The target is a DUF7793 domain-containing protein from Flavobacteriales.

Target sequence: MIDNLPADFRPDSNVEIHKMDSSFVWSEDNIFFIHSMPDIDHTLEHAKRQFEFYRNTYLSEIRPKLPMICDVRIARPIKKEVRDFYSSKFVGGHTTRFAFLVDSPVSMVIANFFISVQKLSVPVRMFTKPNDAIIWCKQN

Starting binder sequence: MSEEDKEFEELTKRLVKFLKKLLPELSPEAIEEVAKGFSMVLQIFANSEVEEKDPEEFVEEFIKNPKFRKELYKALKQ

Predicted structure:
Amino acid sequence: MIDNLPADFRPDSNVEIHKMDSSFVWSEDNIFFIHSMPDIDHTLEHAKRQFEFYRNTYLSEIRPKLPMICDVRIARPIKKEVRDFYSSKFVGGHTTRFAFLVDSPVSMVIANFFISVQKLSVPVRMFTKPNDAIIWCKQN
Amino acid sequence: MSEEDKEFEELTKRLVKFLKKLLPELSPEAIEEVAKGFSMVLQIFANSEVEEKDPEEFVEEFIKNPKFRKELYKALKQ
Repeated sequence: MIDNLPADFRPDSNVEIHKMDSSFVWSEDNIFFIHSMPDIDHTLEHAKRQFEFYRNTYLSEIRPKLPMICDVRIARPIKKEVRDFYSSKFVGGHTTRFAFLVDSPVSMVIANFFISVQKLSVPVRMFTKPNDAIIWCKQN
Repeated sequence: MSEEDKEFEELTKRLVKFLKKLLPELSPEAIEEVAKGFSMVLQIFANSEVEEKDPEEFVEEFIKNPKFRKELYKALKQ
């Protein structure tokens, strides 16, 4: 299962990867990484447990927020309630920015244009290359 | 197949039909790619303002924007 992570979206060999209900997660260089599993629905319950794990494992008083990179290139569509959770003030209060990995330059253009005309509480951006997302997440 | 997967596929088919009318110069493959991109955005970022409009109305507003159209066609050439 961990062997199924994309070659371009893996931590260094000494970084612990955590298997969640519908994702693999880890932290490296003060960035939280999420790789969504393709064959499991990502439910609201999964989202809340993943976020609770993130908060309890990687956040502290001196580091109350991290940037996130979400690999959704092979992810399944999610319910509105899950989208609402991720856009909530609660999530935004614990996240500096969201980067999403998508597999199409067309999808990236559509998404980033949509984002540019929205008033989001947290910076959001789409990338096709993981290194571009990492560079963006290390700003500030 | 989940309910969300069925909704995505149905939305994509709906947008393919609409985009063929709006962008008749694009190949079937390009139309499919654009339709999937809009379907993804609508599913990831849907909120009350977006949900008040028909998907076709939303897509048409983007396509009519000259800056968006230019970037879209540039991405399709890659």

All structures and binding outcomes described here were computed, and none was measured.

The first design, F58L+F68M, scored level with the starting binder, which remained the template, the best design so far and the basis for the next swap. In binder helix 4, Leu58 lay against target Phe114 as the phenylalanine had. In helix 5, Met68 kept target Phe113 but lost Val109 and Ile110. Binder Phe62 picked up those residues, which may have offset the loss.

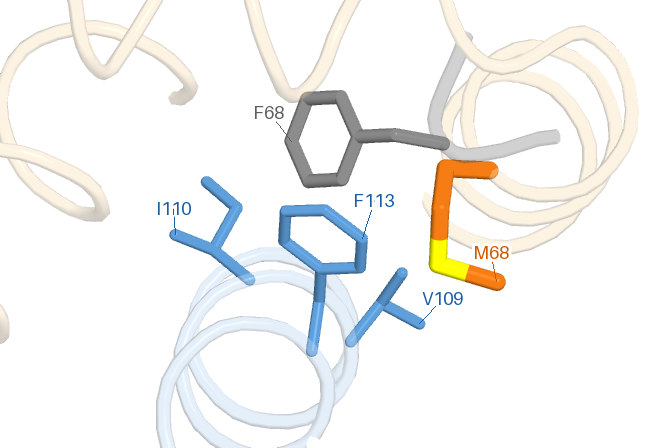
F68M beside target Val109, Ile110 and Phe113, with the old side chain in gray, the new one in orange and target residues in blue. Only one of the repeated predictions is pictured each time, with dashes for its possible hydrogen bonds; the text counts only contacts that most of the models share.

L72I, in helix 5, made no appreciable difference to predicted binding. The leucine had rested on target Ile110, and isoleucine reached Val109 as well. Either aliphatic shape seemed acceptable beside this nonpolar stretch of target helix, and the swap was not kept.

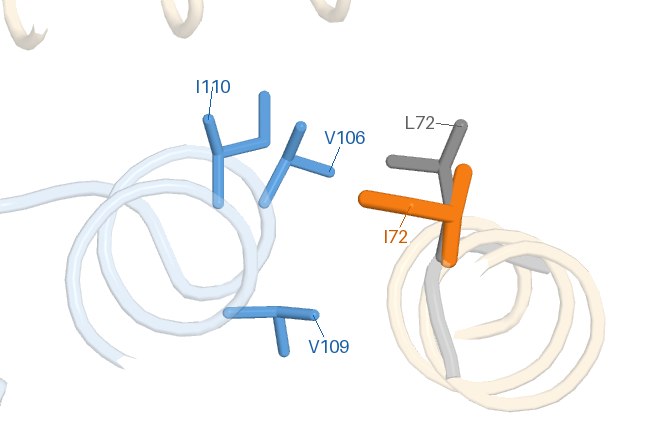
L72I with target Val106, Val109 and Ile110.

E51D, in helix 3, also scored on a par with the template. Glutamate had lain against target Lys80, whereas aspartate, with the same charge but one methylene fewer, only grazed it. That contact apparently mattered little in this setting.

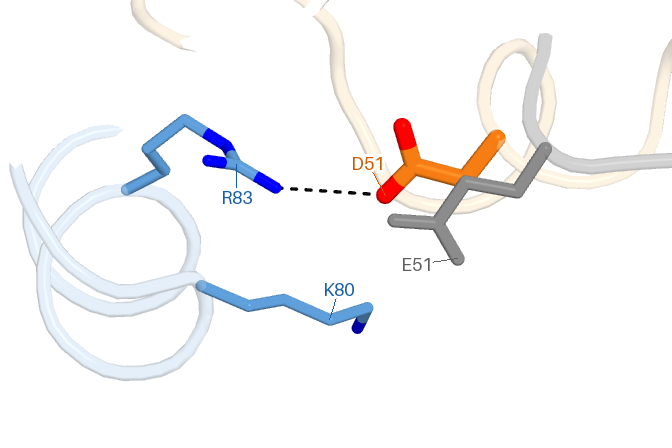
E51D near target Lys80 and Arg83.

M40L+N47P was neither a better nor a poorer predicted binder. In helix 2, leucine loosened the methionine's contact with target Val102 and Ser107. In the following loop, proline settled against target Phe114, where asparagine had only brushed Gln118. The effects may have cancelled, or both may have been small.

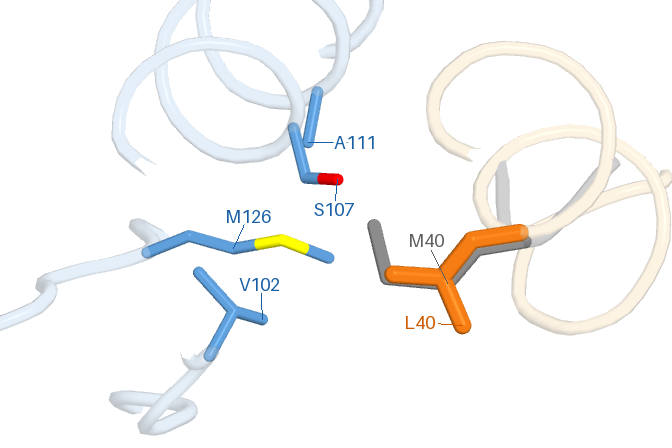
M40L among target Val102, Ser107, Ala111 and Met126.

With F62H, in helix 4, the design again scored about even with the template. Phenylalanine had touched target Phe113 and Phe114, and the smaller, more polar histidine kept only Phe113. Other binder residues, including Val50 and Phe58, still covered Phe114, perhaps making the lost contact dispensable.

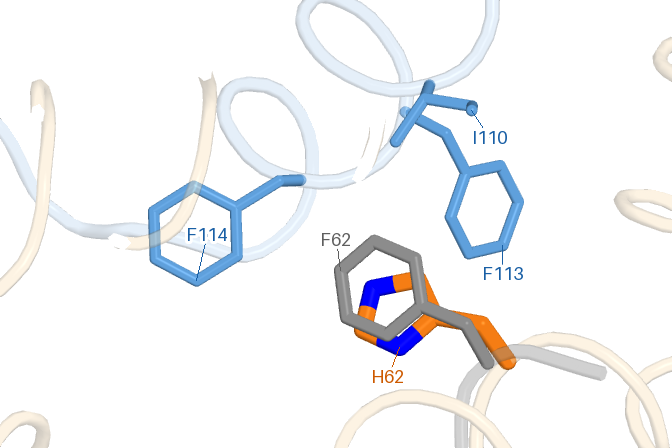
F62H beside target Ile110, Phe113 and Phe114.

E51Q+L76M left predicted binding essentially unchanged. The binder's neutral Gln51 had no stable partner, and Met76 in helix 5 only skimmed target Val106, against which the leucine had sat. Loosening these contacts had no evident cost, and the starting binder stayed the template.

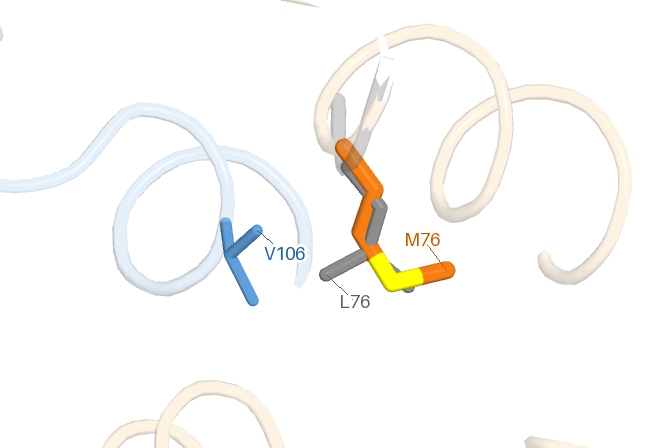
L76M next to target Val106.

I44N, in helix 2, scored above the template and replaced it. Isoleucine had made only glancing contact with target Arg83 and Met126, while asparagine formed a hydrogen bond to the backbone of target Ile78. Loops often leave backbone groups free to pair with an amide side chain, a plausible source of the gain. Nearby, binder Phe45 exchanged target Ile115 for Phe100, and binder Met40 drew away from target Val102 and Ser107.

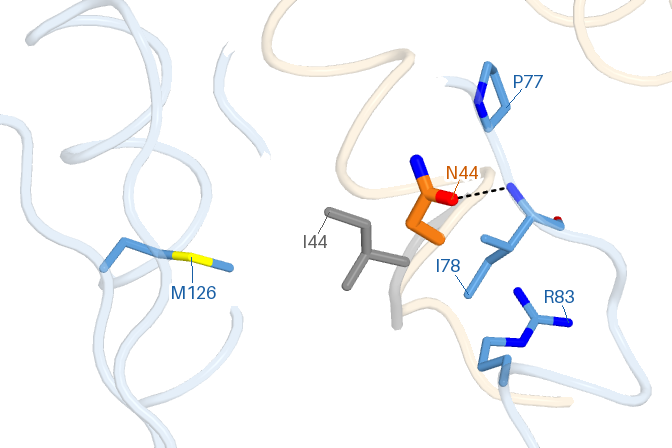
I44N with target Pro77, Ile78, Arg83 and Met126.

Made on the new template, E33F+A46G was a poorer predicted binder. Glu33 in helix 2 had hydrogen-bonded to target Ser104 and leaned on Val106; phenylalanine lost the bond and scarcely reached the valine. Binder Gly46 preserved the alanine's backbone hydrogen bond to target Arg83, although glycine may have made its loop more flexible. Either swap could have been responsible.

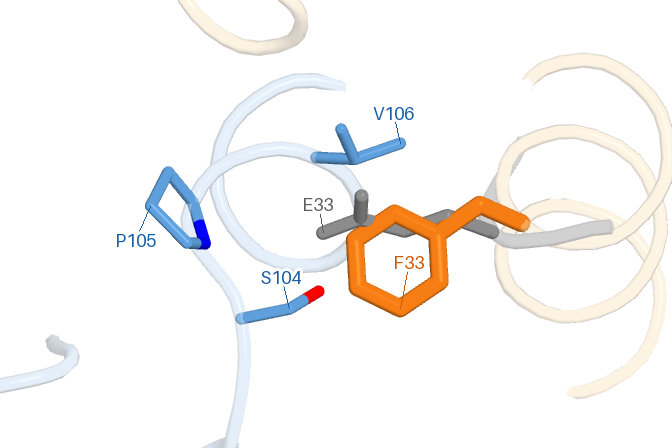
E33F beside target Ser104, Pro105 and Val106.

F8Y, in helix 1, scored much the same as the template and was not retained. Both rings rested on target Pro77. Aromatic faces pair well with proline, and the added hydroxyl brought no new contact.

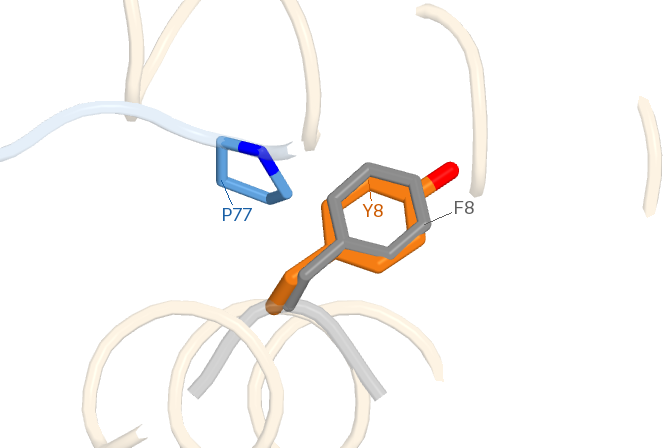
F8Y against target Pro77.

L72E scored far below the template. Binder Leu72 had by now only light contact with target Val106, Val109 and Ile110, and glutamate lay against Val109. The surrounding interface rearranged: binder Phe68 lost target Val109 and Ile110, and distant binder Phe8 lost target Pro77, despite new contacts elsewhere. Since isoleucine had been tolerated here, the likely problem was a charge placed in nonpolar surroundings.

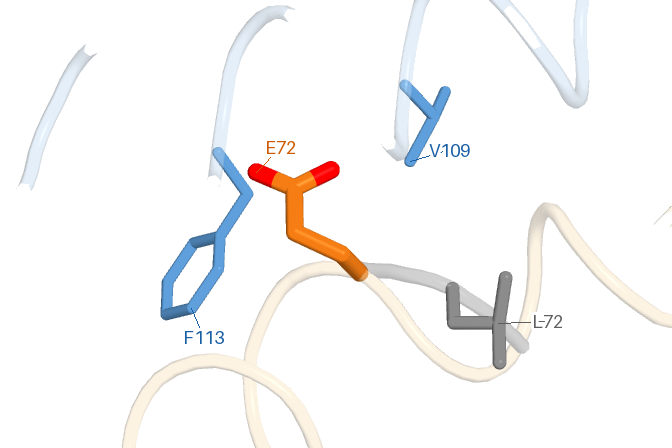
L72E with target Val109 and Phe113, the old binder superimposed on the new pose.

D5M+E51D gave a better predicted binder and became the template, with Asn44 retained. In helix 1, Met5 traded the aspartate's salt bridge with target Arg76 for packing against Arg76 and Pro77. Binder Glu51 had by this stage formed a salt bridge with target Arg83, and Asp51 engaged both Lys80 and Arg83. Binder Glu4 gained target Ile78 and binder Asn44 gained target Pro77, while losses included the hydrogen bond from binder Glu33 to target Ser104. E51D alone had been neutral, but on an earlier template, so neither swap could be given sole credit.

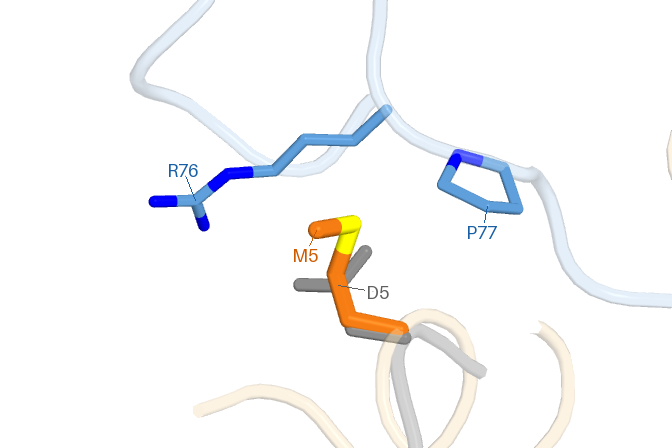
D5M beside target Arg76 and Pro77.

V41T, in helix 2, scored below this template. Threonine, close to valine in shape, still met target Ile110, Ala111 and Phe114, but it brought a hydroxyl into that nonpolar patch, probably at a cost in desolvation. Binder Asn44 also lost its hydrogen bond to target Ile78 and its contact with Pro77.

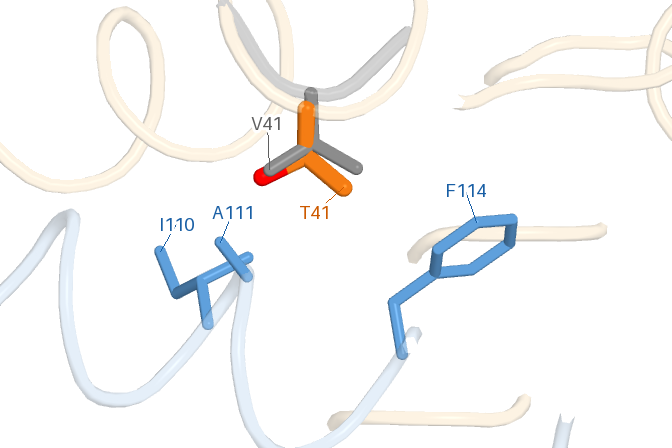
V41T among target Ile110, Ala111 and Phe114.

K53F produced a poorer predicted binder. Neither residue at this loop position had a lasting contact with the target, so direct contacts did not explain the result. The effect may have been indirect, as binder Asn47 lost its hydrogen bond to target Gln118, Val50 its contact with target Phe114, and Asp51 its salt bridge with target Lys80.

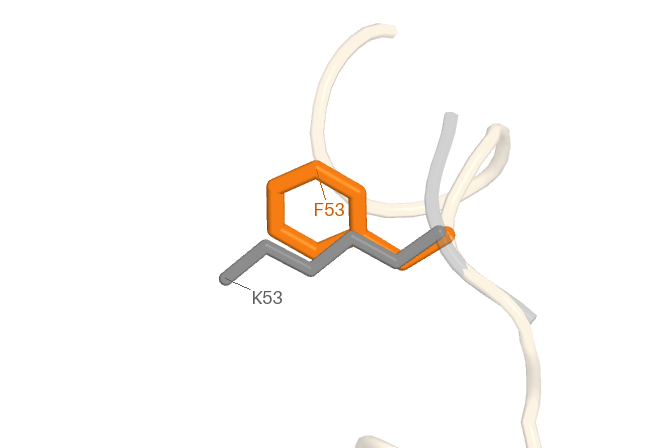
K53F, with no target residue near enough to be drawn.

The design carrying G37A+L42I, both in helix 2, scored below the template. Alanine's methyl group met target Val106 and Ser107, where glycine had made little contact, and binder Ile42 gained a backbone hydrogen bond to target Arg83. However, binder Glu4 lost target Ile78, Met5 lost target Arg76, and Asp51 lost its salt bridge with target Lys80. One or both swaps may have shifted how the helix sat.

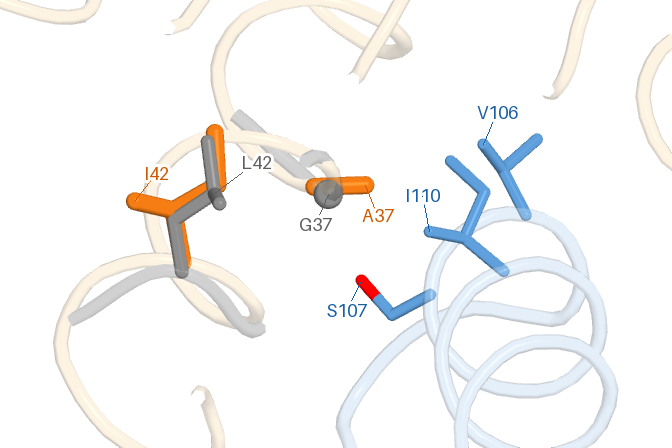
G37A+L42I with target Val106, Ser107 and Ile110.

Predicted binding held steady with E71A, in helix 5, and the template stayed as it was. Glutamate and alanine alike only brushed target Val109, which suggested a peripheral position whose charge contributed little.

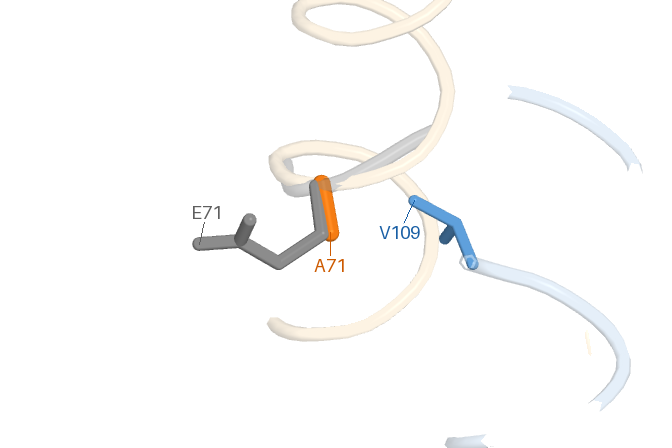
E71A near target Val109.

L42F was a poorer predicted binder than the template. Binder Leu42 had hardly reached target Arg83, whereas Phe42 and its neighbour Gln43 both made backbone hydrogen bonds to it. Yet binder Asn44 lost target Pro77, and Asp51 lost its salt bridge with target Lys80. As in the design containing Ile42, added bonding to Arg83 may not have repaid the disturbance nearby.

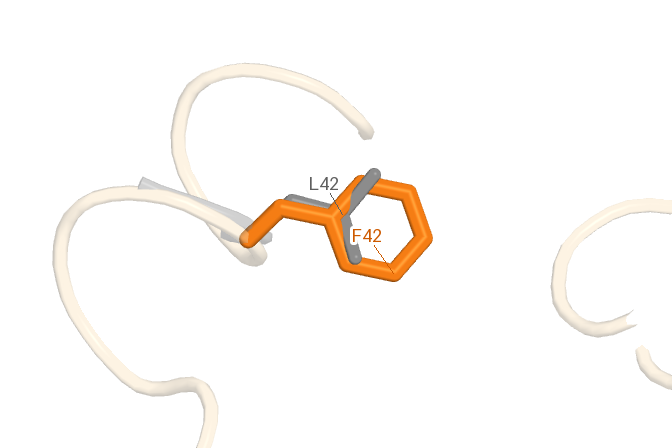
L42F, with no target residue close enough to appear.

P28D+Q43M, both in helix 2, scored alongside the template and was not adopted. Binder position 28 had no stable target contact before or after, and Met43 lay against target Pro77 as glutamine had. That contact apparently did not require the amide.

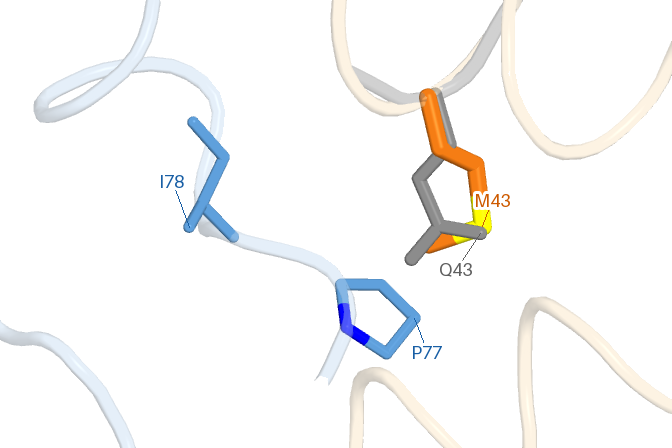
Q43M beside target Pro77 and Ile78.

The best design overall was therefore D5M+I44N+E51D, a far better predicted binder than the starting sequence, with a confidently modelled interface.

Final binder sequence: MSEEMKEFEELTKRLVKFLKKLLPELSPEAIEEVAKGFSMVLQNFANSEVDEKDPEEFVEEFIKNPKFRKELYKALKQ

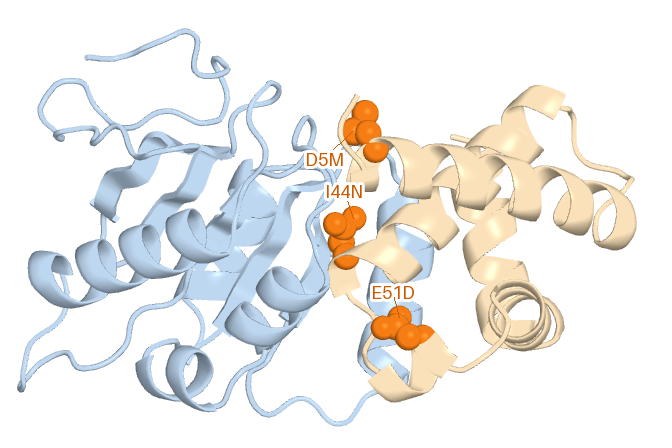
The final complex, with the target in pale blue, the binder in pale orange and side chains that differ from the start as orange spheres.

The predictions favored a binder that matched two kinds of target surface. The largely nonpolar helix bearing Val106, Val109, Ile110, Ala111, Phe113 and Phe114 was covered by binder Phe38, Val41, Val50, Phe58, Phe62, Phe68, Ala75 and Leu76, with Phe45 on nearby target Phe100 and Met126. Several changes of shape were tolerated there, but binder positions 41 and 72 favored nonpolar side chains.

The target segment from Arg76 to Arg83 favored mixed chemistry. From the binder it took an asparagine at 44 to bond with the target backbone, an aromatic ring at 8 over target Pro77, and, tested as a pair, methionine at 5 with aspartate at 51, the latter facing target Lys80 and Arg83. The predictions disfavored a negative charge at binder position 72 most strongly, and also a hydroxyl at 41, phenylalanine at 42 or 53, and the pairs E33F+A46G and G37A+L42I. Several of these added contacts while disturbing others along the Arg76 to Arg83 segment, which suggested preserving that network before seeking more contact elsewhere.